Interviewer: The starting design is a 67-residue minibinder against a histidine phosphatase family protein from Actinomycetota.

Target: MKTLYLLRHAKAVQAIKHAWDPADDRNRPLTPSGIGDACEVGAWFARKEIRPGLALVSDATRTLETWHHLRATSQMDVPMRTMPELYLATTEQIIGLIQQVGESFTSLLIIGHNPGLAELAGAELSTSGMASAHFDGRWAECAPALAEWKIRRFR

Starting binder: SEESEEERLERELRRELRILIKYSKNDPDFQNFVSEFFGGKPVDLSNPEELAKQFDVEDMQYILFLA

In silico complex, binder last:
């Protein structure tokens, strides 16, 4: 049995439409409330005694900061890879990355973005929202209709 | 017929925007955000396909990058 955790980054500073620059989007940091929410995610992992076997995190500042704060508050010490391929990734791109995960890992945390994460979970996913699922099979066989997703909000 | 790179980008952005609308339509923050493109008026989010057609490429990129 495998367990997959999909986490949308916590609330980030919003770009001003008339002055926004695509080159700066990757660098938008978390808001103070977003930092607090990321800490709440970490507290939840600690209370549940959940330690994902591997974390894949988009290389945007907002996803990396979400990871940093949740890691600190959960005190988890798990392998983590920064993945440029997860930045604004489509559902198909996310599935493709999951399918490359080594089969010895039994649980995976992905920190990324909508709409790709929400579509994969088949549900609305707020900032700091998490979708989790258990499935029998190989990571190489992962698909969107795989399992029943459980949605949790951290606000 | 052959599709230009610009036409392919626009089609892909519009597809992703439809998905974003579908999975964000009940989020009050997203509802308010979208309304700003229409003078602050409430926007019908129940038909992502029709709504997504109302945005140009620059606006779609902006919306999707904020996701």
């Amino acid at each position: 049995m495998k367990t997959l955790y999909l986490l949308r980054h916590a609330k980030a500073v919003q770009a001003i439409k008339h002055a926004w620059d695509p080159a700066d989007d990757r660098n938008r940091p978390l808001t103070p409330s977003g930092i607090g929410d990321a800490c709440e995610v970490g507290a939840w992992f600690a209370r549940k005694e959940i330690r994902p076997g591997l974390a894949l995190v988009s290389d945007a500042t907002r996803t990396l900061e979400t990871w940093h704060h949740l890691r600190a508050t959960s005190q988890m010490d798990v392998p983590m890879r920064t993945m440029p391929e997860l930045y604004l990734a489509t559902t198909e791109q996310i599935i493709g990355l999951i399918q490359q995960v080594g089969e010895s890992f039994t649980s995976l945390l992905i920190i990324g973005h909508n709409p790709g994460l929400a579509e994969l979970a088949g549900a609305e996913l707020s900032t700091s929202g998490m979708a989790s699922a258990h499935f029998d099979g190989r990571w190489a066989e992962c698909a969107p209709a795989l399992a029943e997703w459980k949605i949790r909000r951290f606000r | 017929s052959e599709e230009s790179e610009e036409e392919r980008l626009e089609r892909e952005l519009r597809r992703e925007l439809r998905i974003l609308i579908k999975y964000s339509k009940n989020d009050p923050d997203f509802q308010n955000f979208v309304s700003e493109f229409f003078g602050g008026k409430p926007v019908d989010l129940s038909n992502p396909e029709e709504l997504a057609k109302q945005f140009d490429v620059e606006d779609m990129q902006y919306i999707l990058f904020l996701a």

How does it sit?

Designer: Its first helix lies against target Pro115 and Glu119, its fourth meets target Lys17 and Trp20, and its tail reaches target His9 and Asn114. These structures are predictions, and every binding outcome is computed from them, not measured.

Interviewer: Binder Ala67 touches target Asn114, and its backbone hydrogen-bonds to target His9. Does Ala67 to Gly gain or lose affinity?

Designer: It gains a great deal of predicted affinity and becomes the current lead. Gly67 keeps that bond and adds backbone bonds to target Arg8 and Asn114. Shedding the methyl probably lets the tail settle against these polar groups.

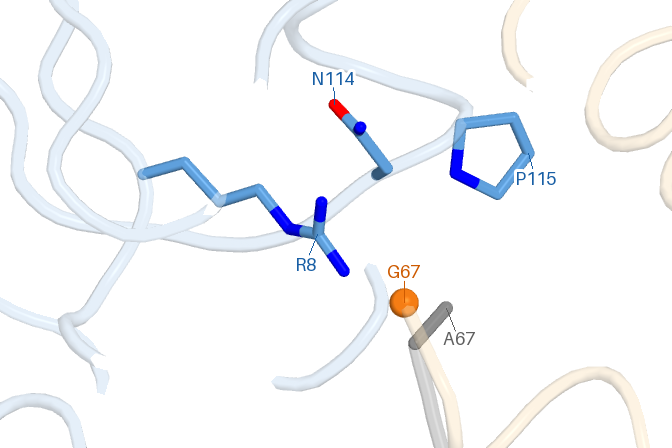
Ala67 to Gly, with the old side chain gray, the new residue orange, and target Arg8, Asn114 and Pro115 blue. Only one of the repeated predictions is pictured each time, with dashes for its possible hydrogen bonds; the text follows the consensus of the predictions, so the two can differ.

Interviewer: Binder Leu66 now bonds to target Arg8 through its backbone. Any penalty from Leu66 to Phe?

Designer: None predicted, and no bonus, so leucine stays. The bond persists, suggesting that the backbone does the work here.

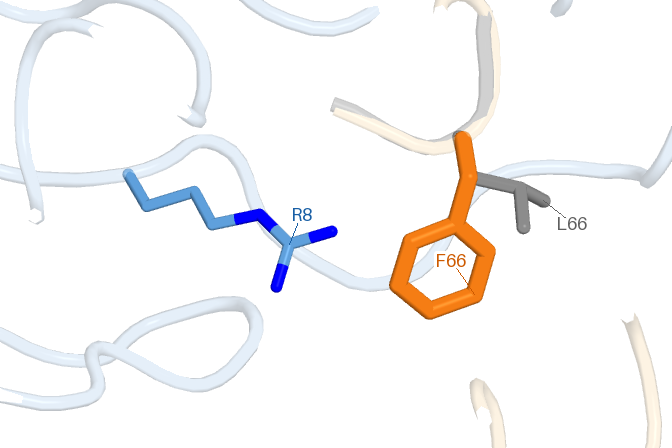
Leu66 to Phe beside target Arg8.

Interviewer: Binder Ser24 only grazes target Glu124. Is Ser24 to Asn an upgrade or a downgrade?

Designer: A large predicted downgrade. Asn24 hydrogen-bonds to target Arg8, but binder Asn26 loses its backbone bond to target Glu124. The longer side chain may displace the neighbouring loop.

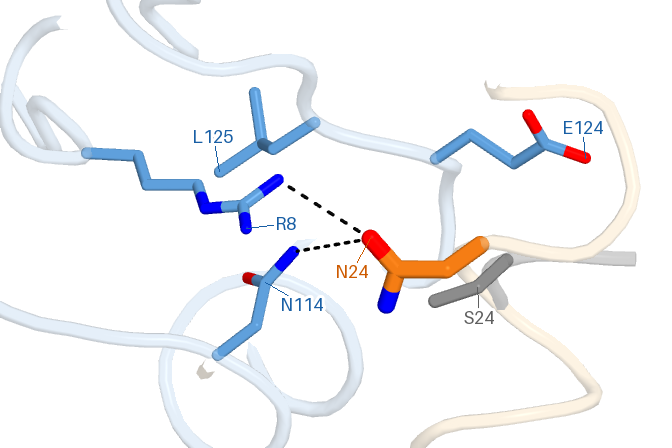
Ser24 to Asn with target Arg8, Asn114 and Glu124.

Interviewer: Binder Tyr62 bonds to the backbone of target Ala15 and rests against target Lys17 and Trp20. Summarise the consequence of Tyr62 to Met.

Designer: Essentially unaltered binding in the model, so tyrosine stays. Methionine loses the bond but still covers Lys17 and Trp20, suggesting the hydroxyl is dispensable.

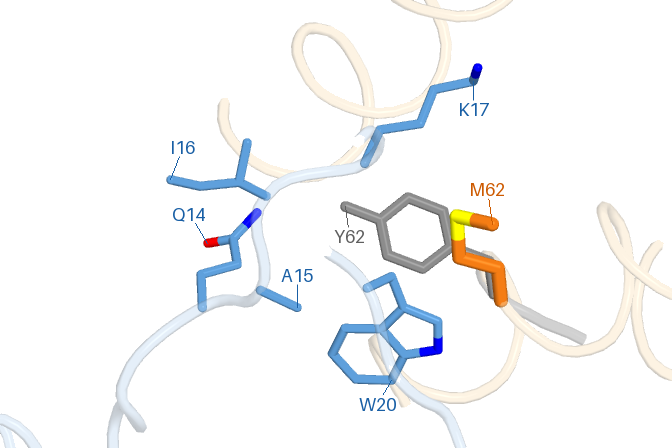
Tyr62 to Met with target Ala15, Lys17 and Trp20.

Interviewer: Binder Gln61 brushes target Trp20, while Gly67 bonds to target Arg8, His9 and Asn114. What happens with Gln61 to Trp plus Gly67 to Lys?

Designer: Predicted binding deteriorates sharply, and the binder cannot be placed reliably. Lysine might crowd the tail and repel Arg8, but either replacement could be responsible.

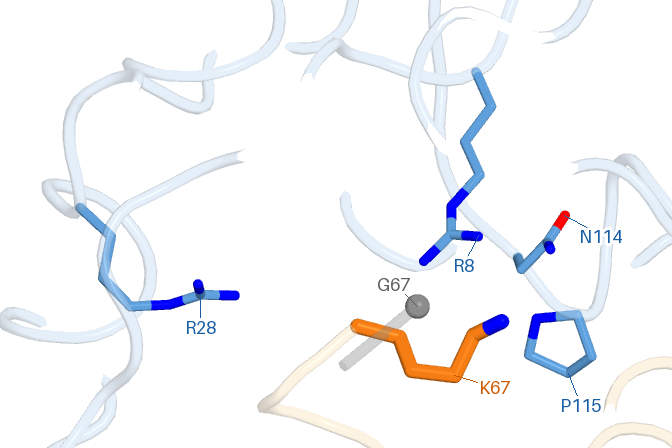
Gly67 to Lys with target Arg8, Arg28 and Asn114.

Interviewer: Binder Asn26 hydrogen-bonds to target Glu124, and Tyr62 to target Ala15. Does Asn26 to Asp with Tyr62 to Phe make a weaker binder?

Designer: Yes, it is predicted to be weaker. Asp26 keeps the backbone bond but puts a negative charge beside Glu124, while Phe62 stays in contact without its hydrogen bond. Repulsion is plausible, though this candidate doesn't isolate it.

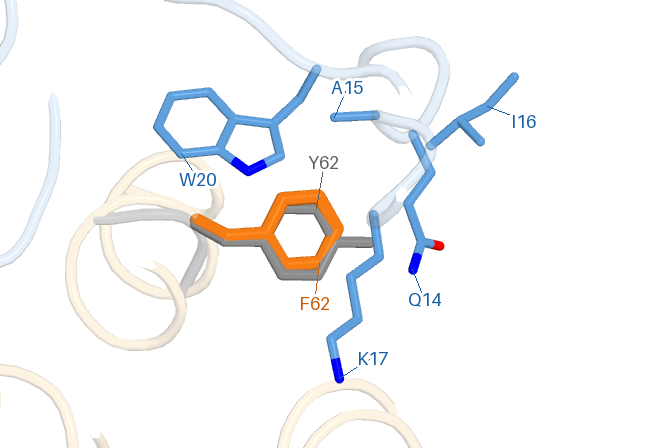
Tyr62 to Phe with target Ala15, Ile16, Lys17 and Trp20.

Interviewer: Binder Phe65 touches target Trp20, Pro22, Asp25 and Leu88, and its backbone bonds to target Arg28. Does Phe65 to Ala gain or lose affinity?

Designer: It gains predicted affinity and joins Gly67 in the current lead. Ala65 retains Trp20 and Arg28 and adds a backbone bond to target Arg62. Despite its wider contacts, the ring probably holds the backbone away from that arginine.

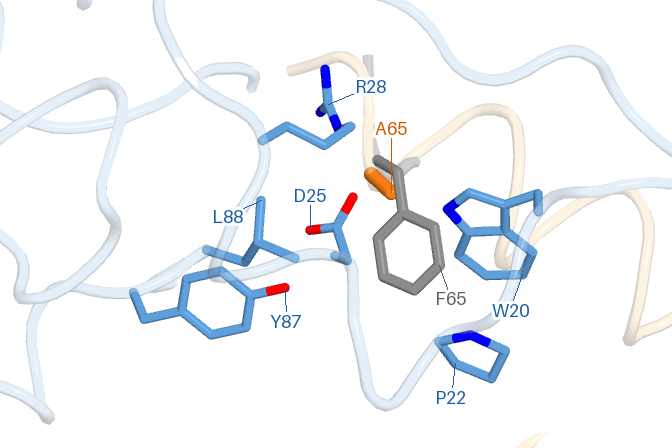
Phe65 to Ala with target Trp20, Asp25, Arg28 and Leu88.

Interviewer: Binder Asp59 forms a salt bridge with target Lys17. Any penalty from Asp59 to Leu?

Designer: Yes, a predicted penalty. Leucine still touches the lysine but offers its charged tip no polar partner, which may explain the loss.

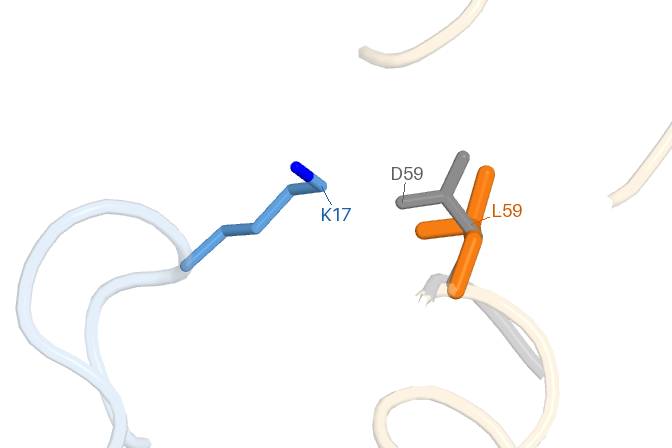
Asp59 to Leu beside target Lys17.

Interviewer: Binder Arg15 pairs with target Glu92, and Tyr23 lies across target Ala118, Glu119, Gly122 and Ala123. Is Arg15 to Phe with Tyr23 to His an upgrade or a downgrade?

Designer: A steep computed downgrade, with the binder sitting differently. Phe15 meets target Asn114, Pro115 and Ala118, and His23 bonds to target Glu124. Losing the salt bridge, the broad tyrosine contact or both may unseat the helix.

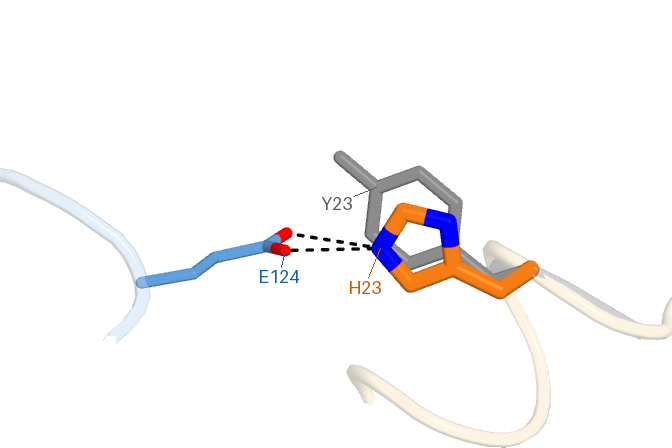
Tyr23 to His near target Glu124, with the old binder laid onto the new pose.

Interviewer: Binder Tyr62 currently touches target Ile16, Lys17 and Trp20 and bonds to target Ala15. What is the consequence of Tyr62 to Ala?

Designer: Predicted binding is about the same, so the current lead stands. Ala62 touches only Trp20, and binder Asp59 loses its salt bridge. New contacts may compensate: binder Phe33 reaches target Ala15 and Ile16, and binder Asp27 pairs with target Arg8.

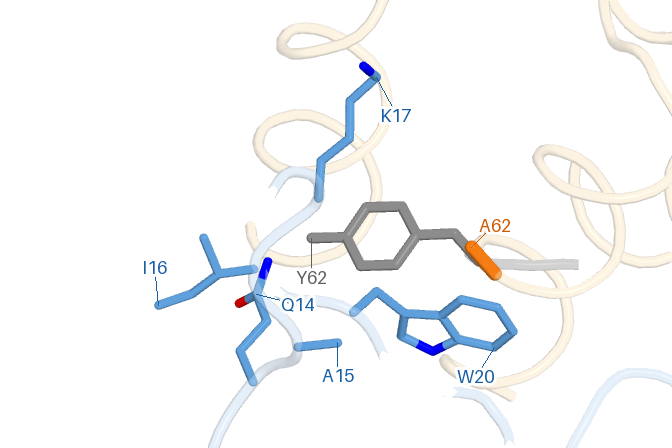
Tyr62 to Ala with target Ala15, Ile16, Lys17 and Trp20.

Interviewer: What happens with Asp59 to Asn, at the salt bridge to target Lys17?

Designer: Binding is expected to stay level, and aspartate is kept. Asparagine hydrogen-bonds to the lysine. Set beside leucine, this suggests that polarity matters more here than charge.

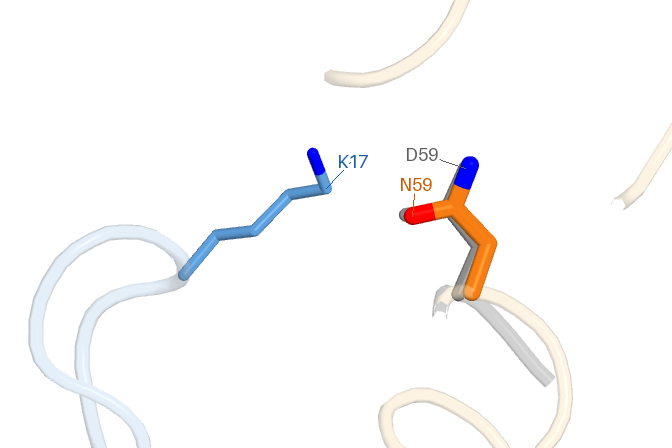
Asp59 to Asn beside target Lys17.

Interviewer: Binder Lys25 hardly reaches target Glu124, and Gln61 leans on target Trp20. Does Lys25 to His with Gln61 to Val weaken binding?

Designer: Yes, greatly, by prediction. No trustworthy placement emerges, so contacts cannot explain it. Both candidates that replace Gln61 fare badly, but each carries another replacement.

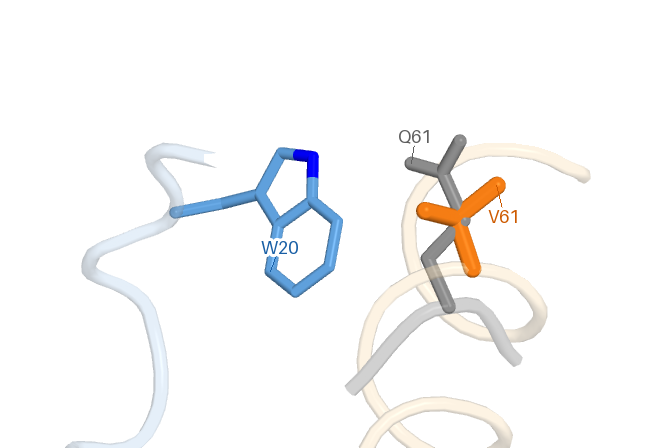
Gln61 to Val beside target Trp20.

Interviewer: Binder Phe37 and Tyr62 both rest against target Lys17. Does Phe37 to Tyr with Tyr62 to Phe gain or lose affinity?

Designer: Neither, in the model, so the pair isn't kept. Tyr37 only skims Lys17, while Phe62 covers target Ala15, Ile16, Lys17 and Trp20. The hydroxyl at 62 again seems optional, which casts more suspicion on Asp26 in the earlier pair.

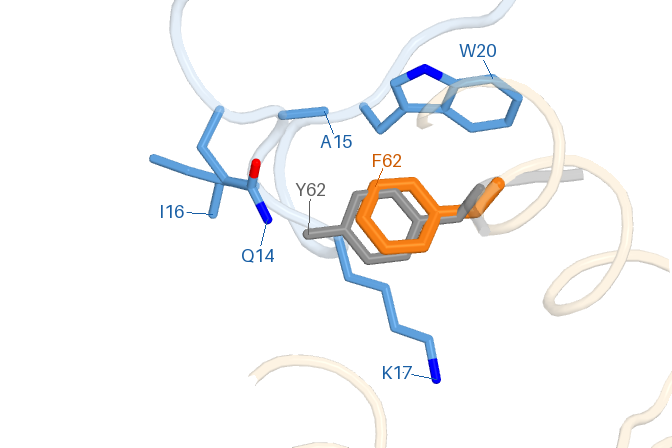
Tyr62 to Phe with target Ala15, Ile16, Lys17 and Trp20.

Interviewer: Binder Glu58 grazes target Trp20, while Leu66 touches target Gln14 and bonds to target Arg8. Any penalty from Glu58 to Lys with Leu66 to Gly?

Designer: None; it's a predicted bonus, and both enter the current lead. Lys58 remains peripheral, and Gly66 gives up Gln14 but keeps the backbone bond. Tail flexibility or altered charge might help, but the contacts don't say which.

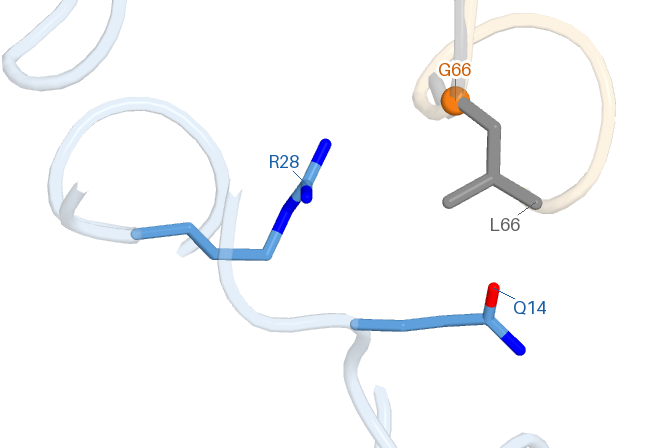
Leu66 to Gly with target Gln14 and Arg28.

Interviewer: Binder Glu16 sits against target Thr90. Is Glu16 to Ile an upgrade or a downgrade?

Designer: A large predicted downgrade. Ile16 meets target Pro115 instead, binder Leu20 leaves target Asn114, and binder Asp59 and Tyr62 lose polar bonds to target Lys17. The branched, nonpolar side chain may nudge the helix and disturb distant contacts.

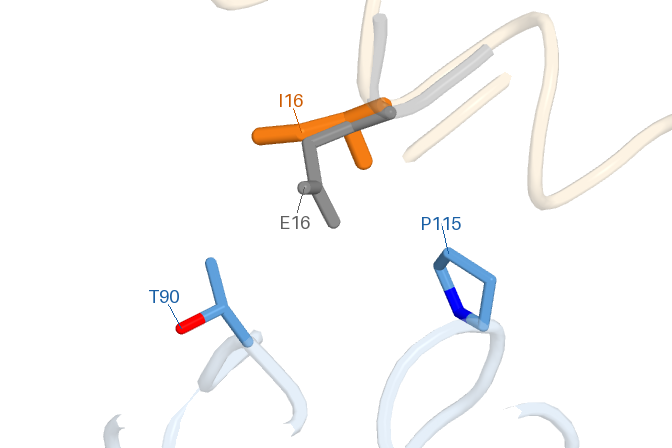
Glu16 to Ile with target Thr90 and Pro115.

Interviewer: Binder Ala65 touches target Trp20, with backbone bonds to target Arg28 and Arg62. Summarise the consequence of Ala65 to Phe.

Designer: Greatly reduced binding, as modelled. The ring reaches target Leu88, but the Arg62 bond disappears, as do those from binder Gly66 and Gly67 to target Arg8. Again, bulk here seems to pull the tail off the arginines.

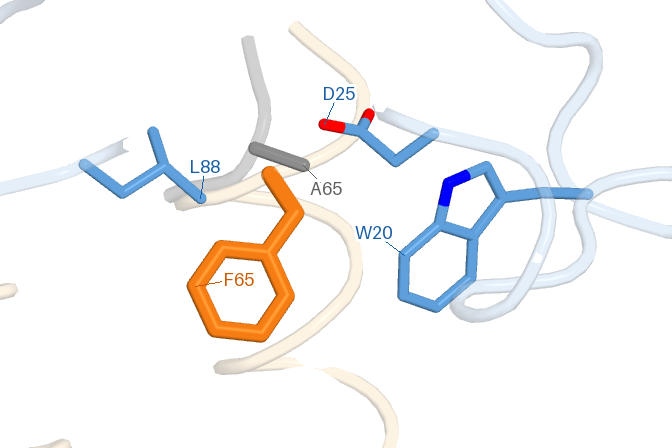
Ala65 to Phe with target Trp20, Asp25 and Leu88.

Interviewer: Which candidate ranks highest overall?

Designer: The one carrying Glu58 to Lys, Phe65 to Ala, Leu66 to Gly and Ala67 to Gly. Its predicted binding is far better than the starting design's, and its interface is modelled with confidence.

Its sequence: SEESEEERLERELRRELRILIKYSKNDPDFQNFVSEFFGGKPVDLSNPEELAKQFDVKDMQYILAGG

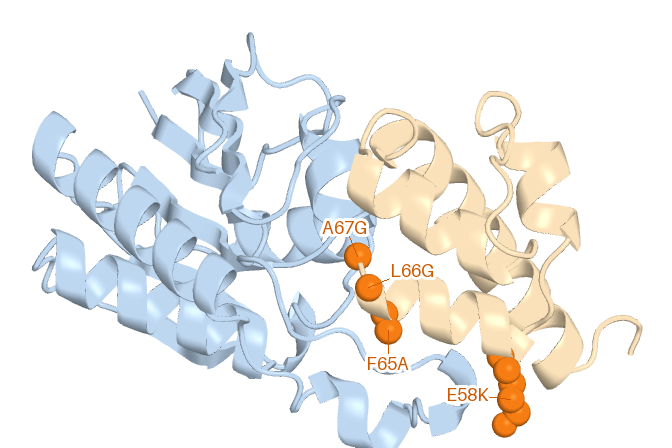
The final complex, with the target pale blue, the binder pale orange and side chains that differ from the start as orange spheres.

Interviewer: So what does this target want from a binder?

Designer: The predictions favor small residues at the binder's end, alanine at 65 and glycine at 67, apparently so that its backbone can reach target Arg8, Arg28, Arg62 and Asn114. Glycine at 66 also fits, though its benefit is inseparable from that of Lys58. Position 59 prefers a polar partner for target Lys17, either aspartate or asparagine, while 62 tolerates aromatic, flexible or small side chains.

Elsewhere on the binder, they favor keeping Glu16 against target Thr90 and a small serine at 24. Paired replacements argue more tentatively for retaining Arg15, Tyr23, a neutral Asn26 and Gln61. They disfavor a bulky ring at 65, branched nonpolar side chains at 16 or 59, and probably a negative charge beside target Glu124.